The surface this nanobody covers on the Lactococcus bacteriocin immunity protein is a helical face, where aliphatic side chains lie among polar and charged ones, together with a loop near the C-terminus. All structures and effects on binding described here are inferred by computation, and none is measured.

Target sequence: MKNVKLFAREEQILNDIYRLILDESLTSQERKVLTKAKNLIEGGEYVPQIVQRIQVSFTLLALNGKLSPNVRKFSQKIPERLHEILPFGSVPLGINRPL

Starting nanobody: EVQLVESGGGLVQPGGSLRLSCAASGFAFGEFIMSWVRQAPGKGLEWVATINGYEGSTDYVDSVKGRFTISRDNAKKSLYLQMNSLRAEDTAVYYCAKHFGGRRDFESRGQGTLVTVSS

Folding the sequences together gives this model.
Amino acid sequence: MKNVKLFAREEQILNDIYRLILDESLTSQERKVLTKAKNLIEGGEYVPQIVQRIQVSFTLLALNGKLSPNVRKFSQKIPERLHEILPFGSVPLGINRPL
Amino acid sequence: EVQLVESGGGLVQPGGSLRLSCAASGFAFGEFIMSWVRQAPGKGLEWVATINGYEGSTDYVDSVKGRFTISRDNAKKSLYLQMNSLRAEDTAVYYCAKHFGGRRDFESRGQGTLVTVSS
Repeated sequence: MKNVKLFAREEQILNDIYRLILDESLTSQERKVLTKAKNLIEGGEYVPQIVQRIQVSFTLLALNGKLSPNVRKFSQKIPERLHEILPFGSVPLGINRPL
Repeated sequence: EVQLVESGGGLVQPGGSLRLSCAASGFAFGEFIMSWVRQAPGKGLEWVATINGYEGSTDYVDSVKGRFTISRDNAKKSLYLQMNSLRAEDTAVYYCAKHFGGRRDFESRGQGTLVTVSS
């Protein structure tokens, strides 16, 4: 496994993802999204991009059904968290498709 | 109240073009990630394209890449989908979708506009 250095707020996001993956109330589809995100972050991918792809993924799941309560709560924090980890109020560059 | 109203759908022949529009109100449109999603008869929702806020980057599902273009006009609070080289498999109800904006916000979509591509 790569030795990946994360900023403190990015590390908090990854820790929340780990907590959610272990949460038995999640659907399998929700867990798959978060597991993919975890693996990409641990693999050294740009964290703001991965967090935005989580947001896109969970929006699509919510439009097609409903999110579990804890995923809903996590998702609603994403815009604020993105503003905290992006320079100068920018948006993540690059890939914006769902995970 | 968030409102999203899609328009521009219709019947076209394969190879034809359509331009879909979405009029948005009730939220700070320019700050939000926006998407087009579609639902073919009897199928679930399929993601088509996304455009970031600040008129930023775009992304597309592979089956429409090179044929469809998502764009926005923040001054008019409008989202667009230019659809070229249409195929029978593009037949669907197309929805404009707003992503989450914060802790007390929810995703939304409009009522959709029907695109029929007859072979």

Residues are numbered sequentially along each chain, without an antibody numbering scheme. At the start, the binder's CDR3 lies across the target's helices between Gln55 and Glu80, while CDR1 and CDR2 meet at target Gln52. CDR2 also reaches the target loop at Asn96 and Arg97, and framework residues cover target Leu60, Leu63, Asn64, Arg97 and Pro98. Each variant makes one change to the parent sequence, meaning the best binder so far, and is compared with it.

Asp59Asn, in CDR2, is predicted to bind far worse. The aspartate forms a salt bridge with target Arg97 and hydrogen bonds to the backbone of target Asn96 and Arg97. Asparagine is about the same size but is neutral, with a donor in place of one acceptor oxygen. The variant cannot be placed reliably on the target, so the need for a carboxylate is inferred from the old contacts.

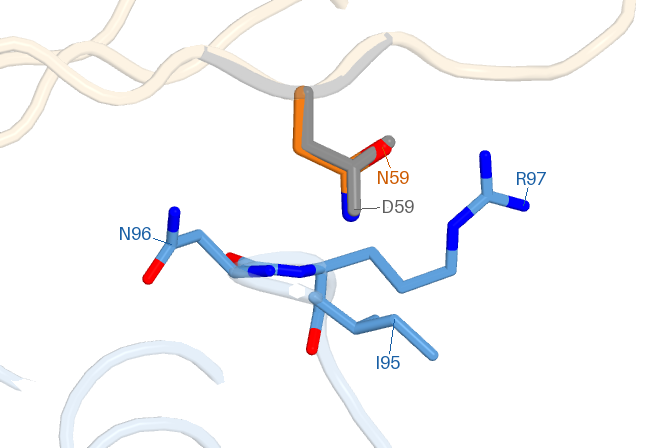
Asp59Asn laid onto the parent's pose, with the old side chain in gray, the new one in orange and target Ile95, Asn96 and Arg97 in blue. Each close-up shows one of several predicted models, with close polar atoms joined by dashes; some don't hold up in repeat predictions, and the text doesn't count them.

Gly101Phe, in CDR3, scores far below the parent sequence. The glycine only grazes target Pro79, and the variant has no dependable pose. A large ring could crowd the loop or restrict a backbone shape that glycine permits, but the contacts do not settle the cause.

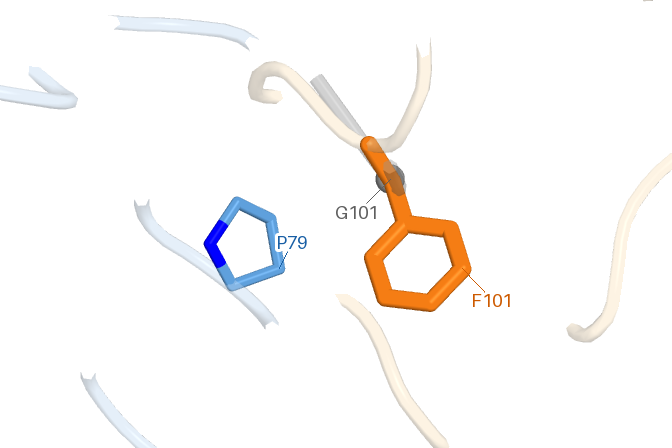
Gly101Phe beside target Pro79.

The CDR3 change Glu107Tyr is predicted to be very harmful. The glutamate rests against target Ala62 and Leu63 and pairs its charge with target Arg72. How the variant sits is uncertain, but a bulky, neutral tyrosine cannot supply that salt bridge.

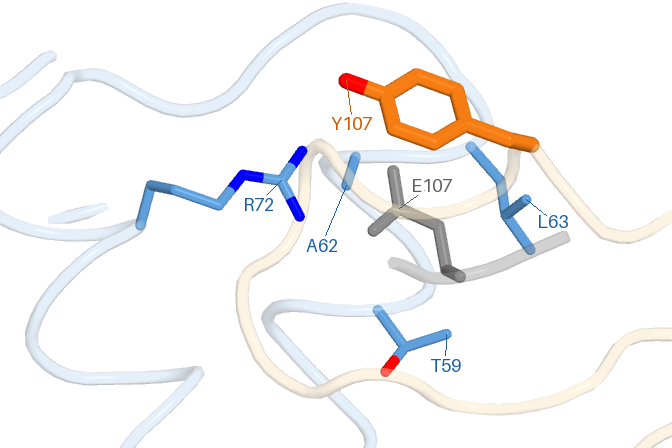
Glu107Tyr laid onto the parent's pose, with target Thr59, Ala62, Leu63 and Arg72.

With Glu107Asp, the nanobody is predicted to bind much more weakly. Aspartate keeps the charge but is one methylene shorter, and it loses the bridge to target Arg72 and only brushes target Leu63. Binder Phe106 gains contact with target Ala62, while binder Phe100, Arg103 and Asp105 lose polar links to target Gln55, Glu80 and Gln76, respectively. Reach appears to matter here as well as charge.

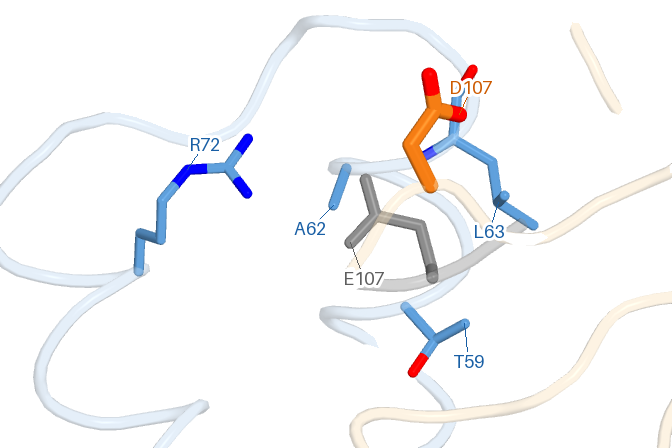
Glu107Asp with target Thr59, Ala62, Leu63 and Arg72.

Ser108Met, at the end of CDR3, scores far below the parent sequence. The serine makes only glancing contact with target Leu63, and the variant gives no trustworthy placement. A nearby leucine is apparently not enough to make a long hydrophobic side chain useful.

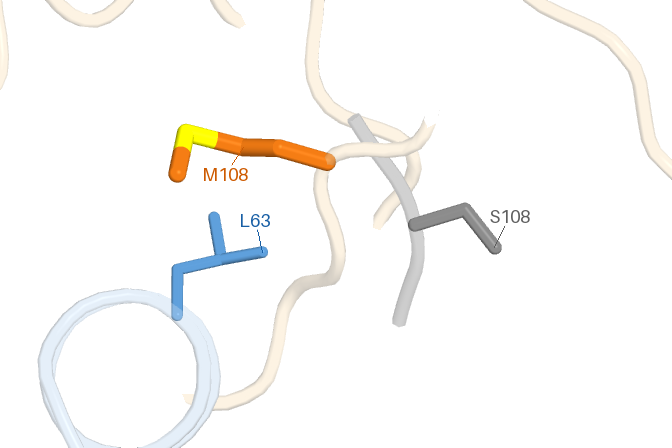
Ser108Met laid onto the parent's pose, beside target Leu63.

Tyr54Arg, in CDR2, is predicted to bind better. The tyrosine has no consistent contact, whereas the arginine lies against Val91 in the target loop. Binder Phe100 also trades packing against target Leu67 for target Gln55. No new salt bridge appears, so the benefit may come from the reach of a long, flexible side chain. This variant becomes the parent sequence.

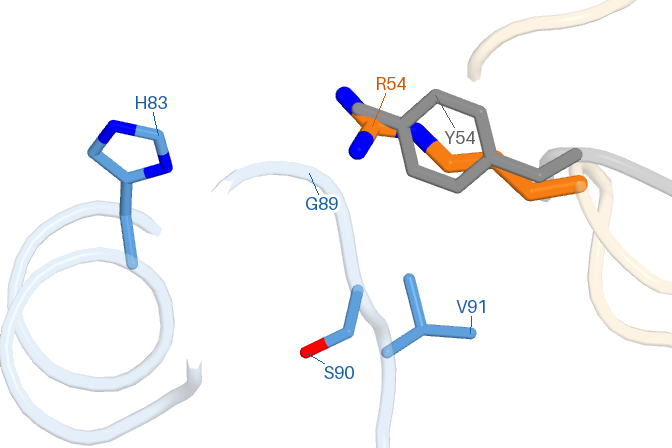
Tyr54Arg with target His83, Gly89, Ser90 and Val91.

Asp59Val, made with Arg54 in place, is predicted to be very harmful. Valine's side chain can neither accept hydrogen bonds from the target loop's backbone nor pair with target Arg97, and no reliable pose emerges. Since a polar and a nonpolar replacement both fare badly, the carboxylate itself seems to be what this site needs.

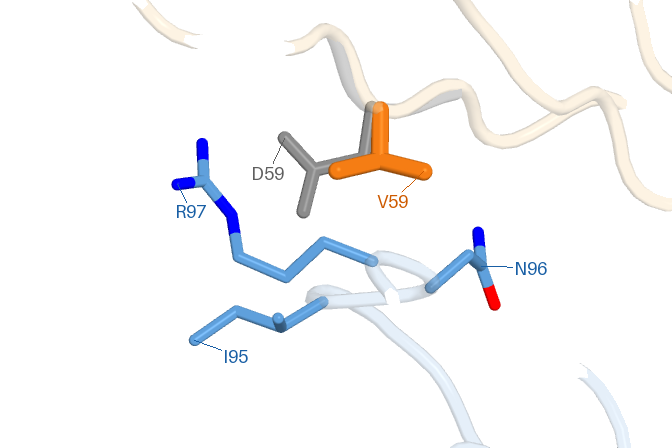
Asp59Val laid onto the parent's pose, with target Ile95, Asn96 and Arg97.

Ser108Pro is predicted to bind far worse. The serine's light touch on target Leu63 does little to explain this, and the variant's position is unresolved. Methionine adds bulk and proline constrains the backbone, so each may disturb the base of CDR3 next to binder Glu107.

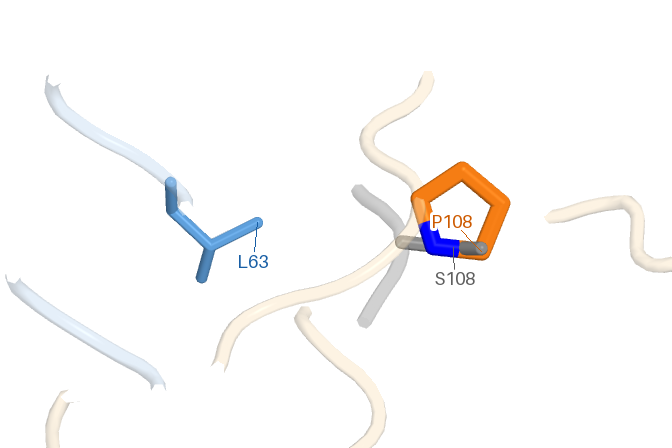
Ser108Pro laid onto the parent's pose, beside target Leu63.

The His99Gly variant scores far below the parent sequence. This CDR3 histidine sits against target Val56 and Thr59 and hydrogen bonds to the threonine. Glycine retains only a trace of the Thr59 contact, and binder Phe100 shifts its packing from target Gln55 to Leu67. A ring that both fills space and hydrogen bonds seems well matched to this partly polar patch.

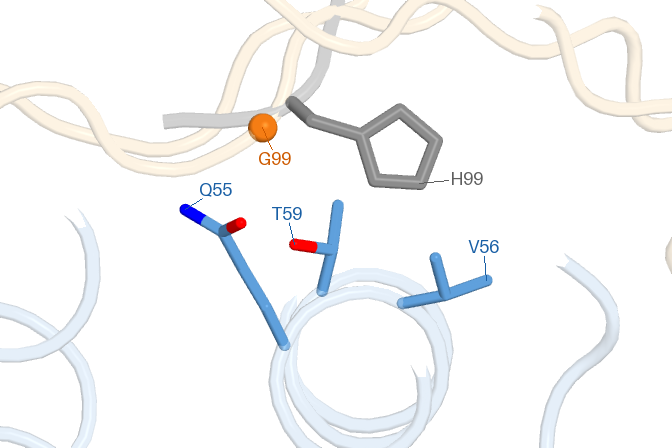
His99Gly with target Gln55, Val56 and Thr59.

Further along CDR3, Asp105Gly is predicted to be harmful. The aspartate uses its backbone to hydrogen bond with target Gln76, while the glycine makes no lasting contact. Glycine has the same backbone groups, so the loss may reflect a looser loop that no longer holds them in place.

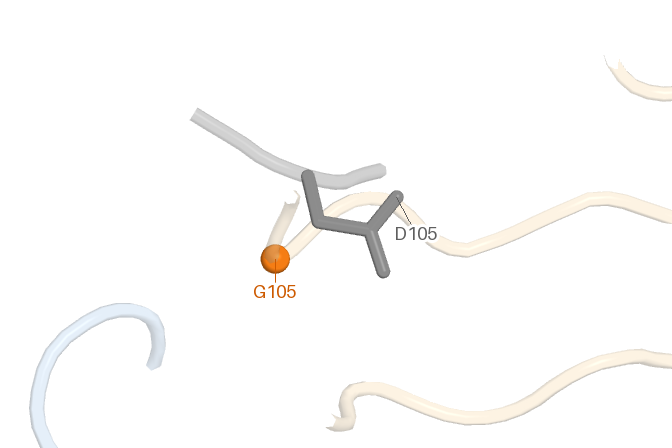
Asp105Gly, with no target residue close enough to be drawn.

Gly101Phe, now on the parent sequence carrying Arg54, is predicted to bind more weakly. The ring skims target Pro79 just as glycine does, and neighbouring binder Phe100 loses its packing against target Gln55 and Thr59. The added bulk seems to unsettle its neighbour while gaining nothing itself.

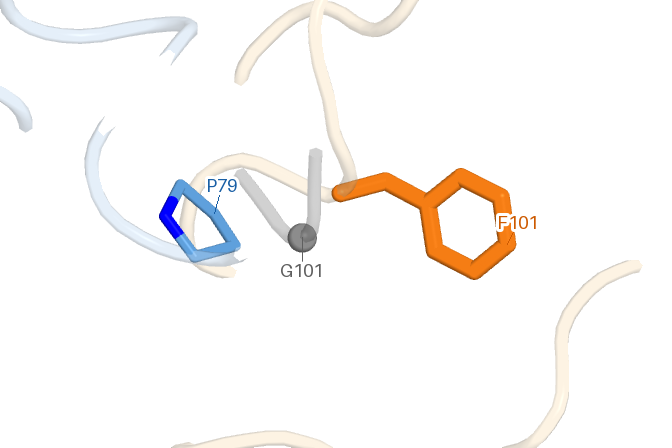
Gly101Phe next to target Pro79.

Phe100Tyr is predicted to be harmless, scoring about level with the parent sequence. Either ring at this CDR3 position contacts target Gln55, Thr59 and Ser75, and the backbone hydrogen bond to Gln55 persists. Tyrosine also reaches target Gln76 and Pro79, but the wider contact brings no clear advantage, so Phe100 stays.

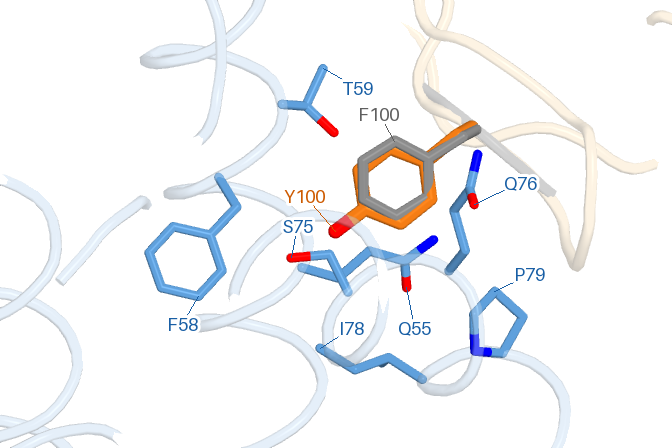
Phe100Tyr among target Gln55, Phe58, Thr59, Ser75, Gln76, Ile78 and Pro79.

In CDR1, Ile33Pro scores below the parent sequence. The isoleucine leans on target Gln52, whereas proline leaves that residue and only just meets target Gln55. Binder Phe100 picks up target Leu67 and Gln76 without making up the difference. The lost packing, proline's backbone constraint or both could be responsible.

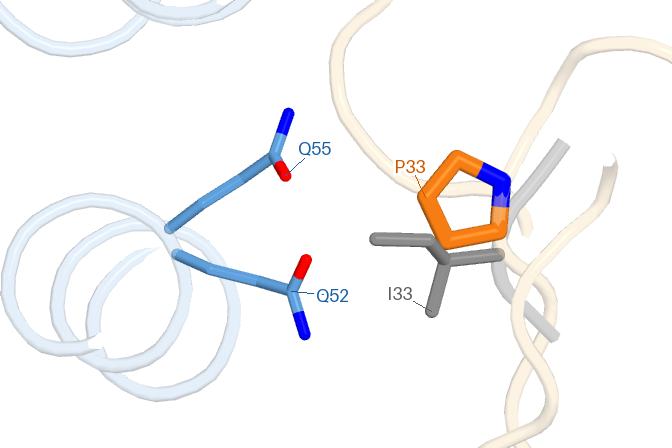
Ile33Pro with target Gln52 and Gln55.

Arg104Tyr leaves predicted binding about the same and is not kept. This CDR3 arginine has marginal contact with target Gln76, and the tyrosine has no stable partner, although binder Phe100 gains contact with that glutamine. The side chain at 104 probably contributes little to the interface.

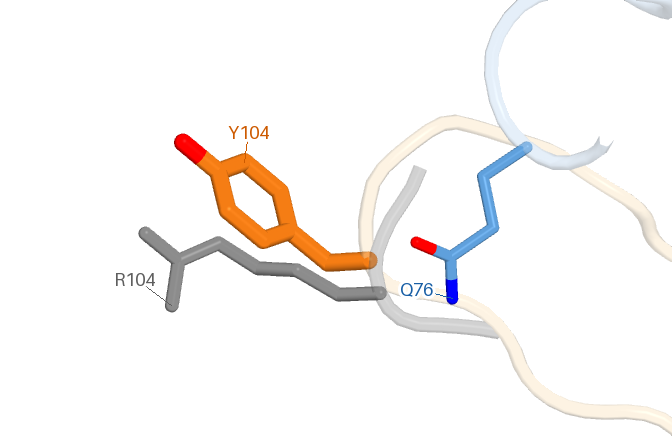
Arg104Tyr near target Gln76.

Phe106Glu, also in CDR3, scores on a par with the parent sequence. The phenylalanine lies against target Arg72. Glutamate could in principle pair with that arginine, but it makes only faint contact and no salt bridge. Binder Phe100 meanwhile exchanges packing against target Gln55 for Leu67 and Gln76. The ring at 106 looks dispensable, though it is retained.

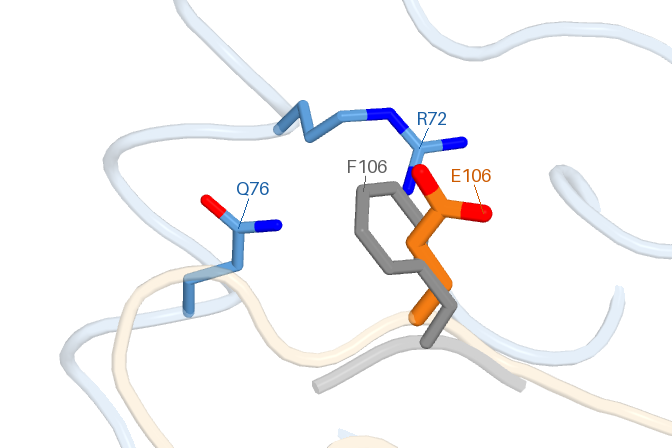
Phe106Glu with target Arg72 and Gln76.

The change Arg103Tyr is predicted to be harmless but brings no gain, and the parent sequence stands. It removes a salt bridge from CDR3 to target Glu80 and leaves the tyrosine lightly touching target Gln76. That bridge seems to be worth little, as is common for charge pairs that compete with water.

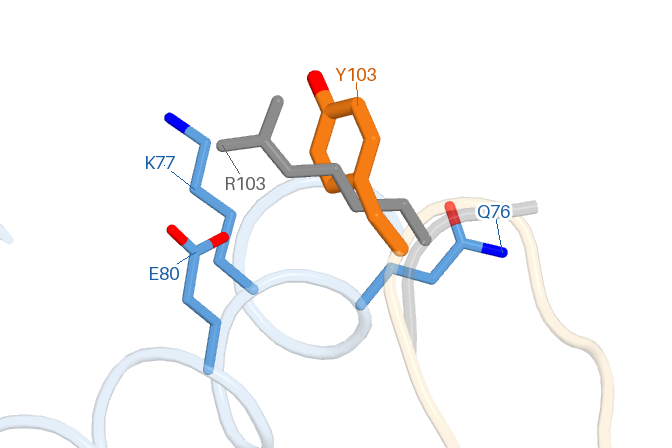
Arg103Tyr with target Gln76, Lys77 and Glu80.

Glu107Asp, repeated with Arg54 present, is predicted to bind far worse. The shorter acid again lacks the bridge to target Arg72 and scarcely reaches target Ala62 and Leu63. Binder Asp105 again loses its backbone hydrogen bond to target Gln76. The same losses in both backgrounds suggest that glutamate's length helps seat this stretch of CDR3.

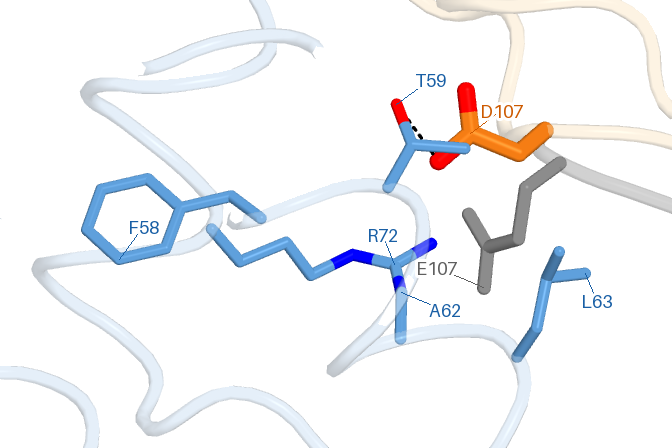
Glu107Asp with target Phe58, Thr59, Ala62, Leu63 and Arg72.

With Asn52Leu, in CDR2, the nanobody is predicted to bind more tightly. The binder's asparagine hydrogen bonds to target Gln52. Leucine gives up that bond and nestles against both target Gln52 and Asn96, while binder Thr50 loses its contact with the latter. A nonpolar side chain can cover the carbon atoms and flat amide faces of polar residues, which may be worth more here than the hydrogen bond. The change is carried forward.

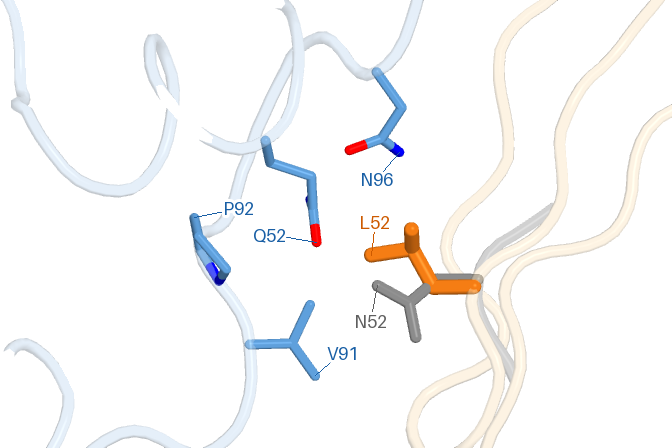
Asn52Leu with target Gln52, Val91, Pro92 and Asn96.

The best design overall is Tyr54Arg + Asn52Leu, which is predicted to bind better than the starting nanobody, with moderate confidence in the modelled interface.

Final sequence: EVQLVESGGGLVQPGGSLRLSCAASGFAFGEFIMSWVRQAPGKGLEWVATILGREGSTDYVDSVKGRFTISRDNAKKSLYLQMNSLRAEDTAVYYCAKHFGGRRDFESRGQGTLVTVSS

In this model, binder Ser57 hydrogen bonds to target Asn96, and the binder residue resting on target Val91 is Glu55 rather than Arg54. The arginine's direct contact is therefore only a tentative explanation for its benefit.

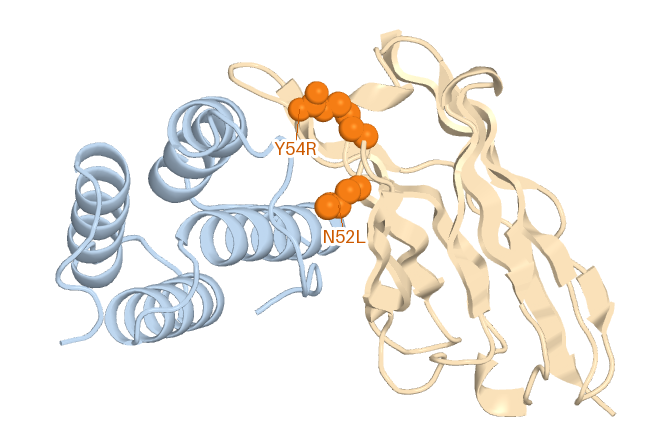
The whole final complex, with the target in pale blue, the binder in pale orange and the side chains from Tyr54Arg + Asn52Leu as orange spheres.

Against this target, the predictions favor a binder anchored by precisely placed acids and a polar ring. Binder position 59 calls for aspartate, facing target Arg97 and the loop backbone. Position 107 calls for glutamate, long enough to lie across target Ala62 and Leu63 and reach Arg72. Histidine at 99 suits target Val56 and Thr59. Around these, the predictions favor isoleucine at 33 and leucine at 52 against target Gln52, arginine over tyrosine at 54, and either phenylalanine or tyrosine at 100. Framework Leu45, Trp47 and Arg109 cover the target's Leu60 and Leu63 patch, though no variant tests them.

Binder positions 103, 104 and 106 each tolerate the one replacement tried, so a visible contact, even a salt bridge, need not be an important one. The predictions argue against neutralizing either anchoring acid, shortening Glu107, putting glycine at 99 or 105, adding bulk at Gly101 or Ser108, and introducing proline at 33 or 108.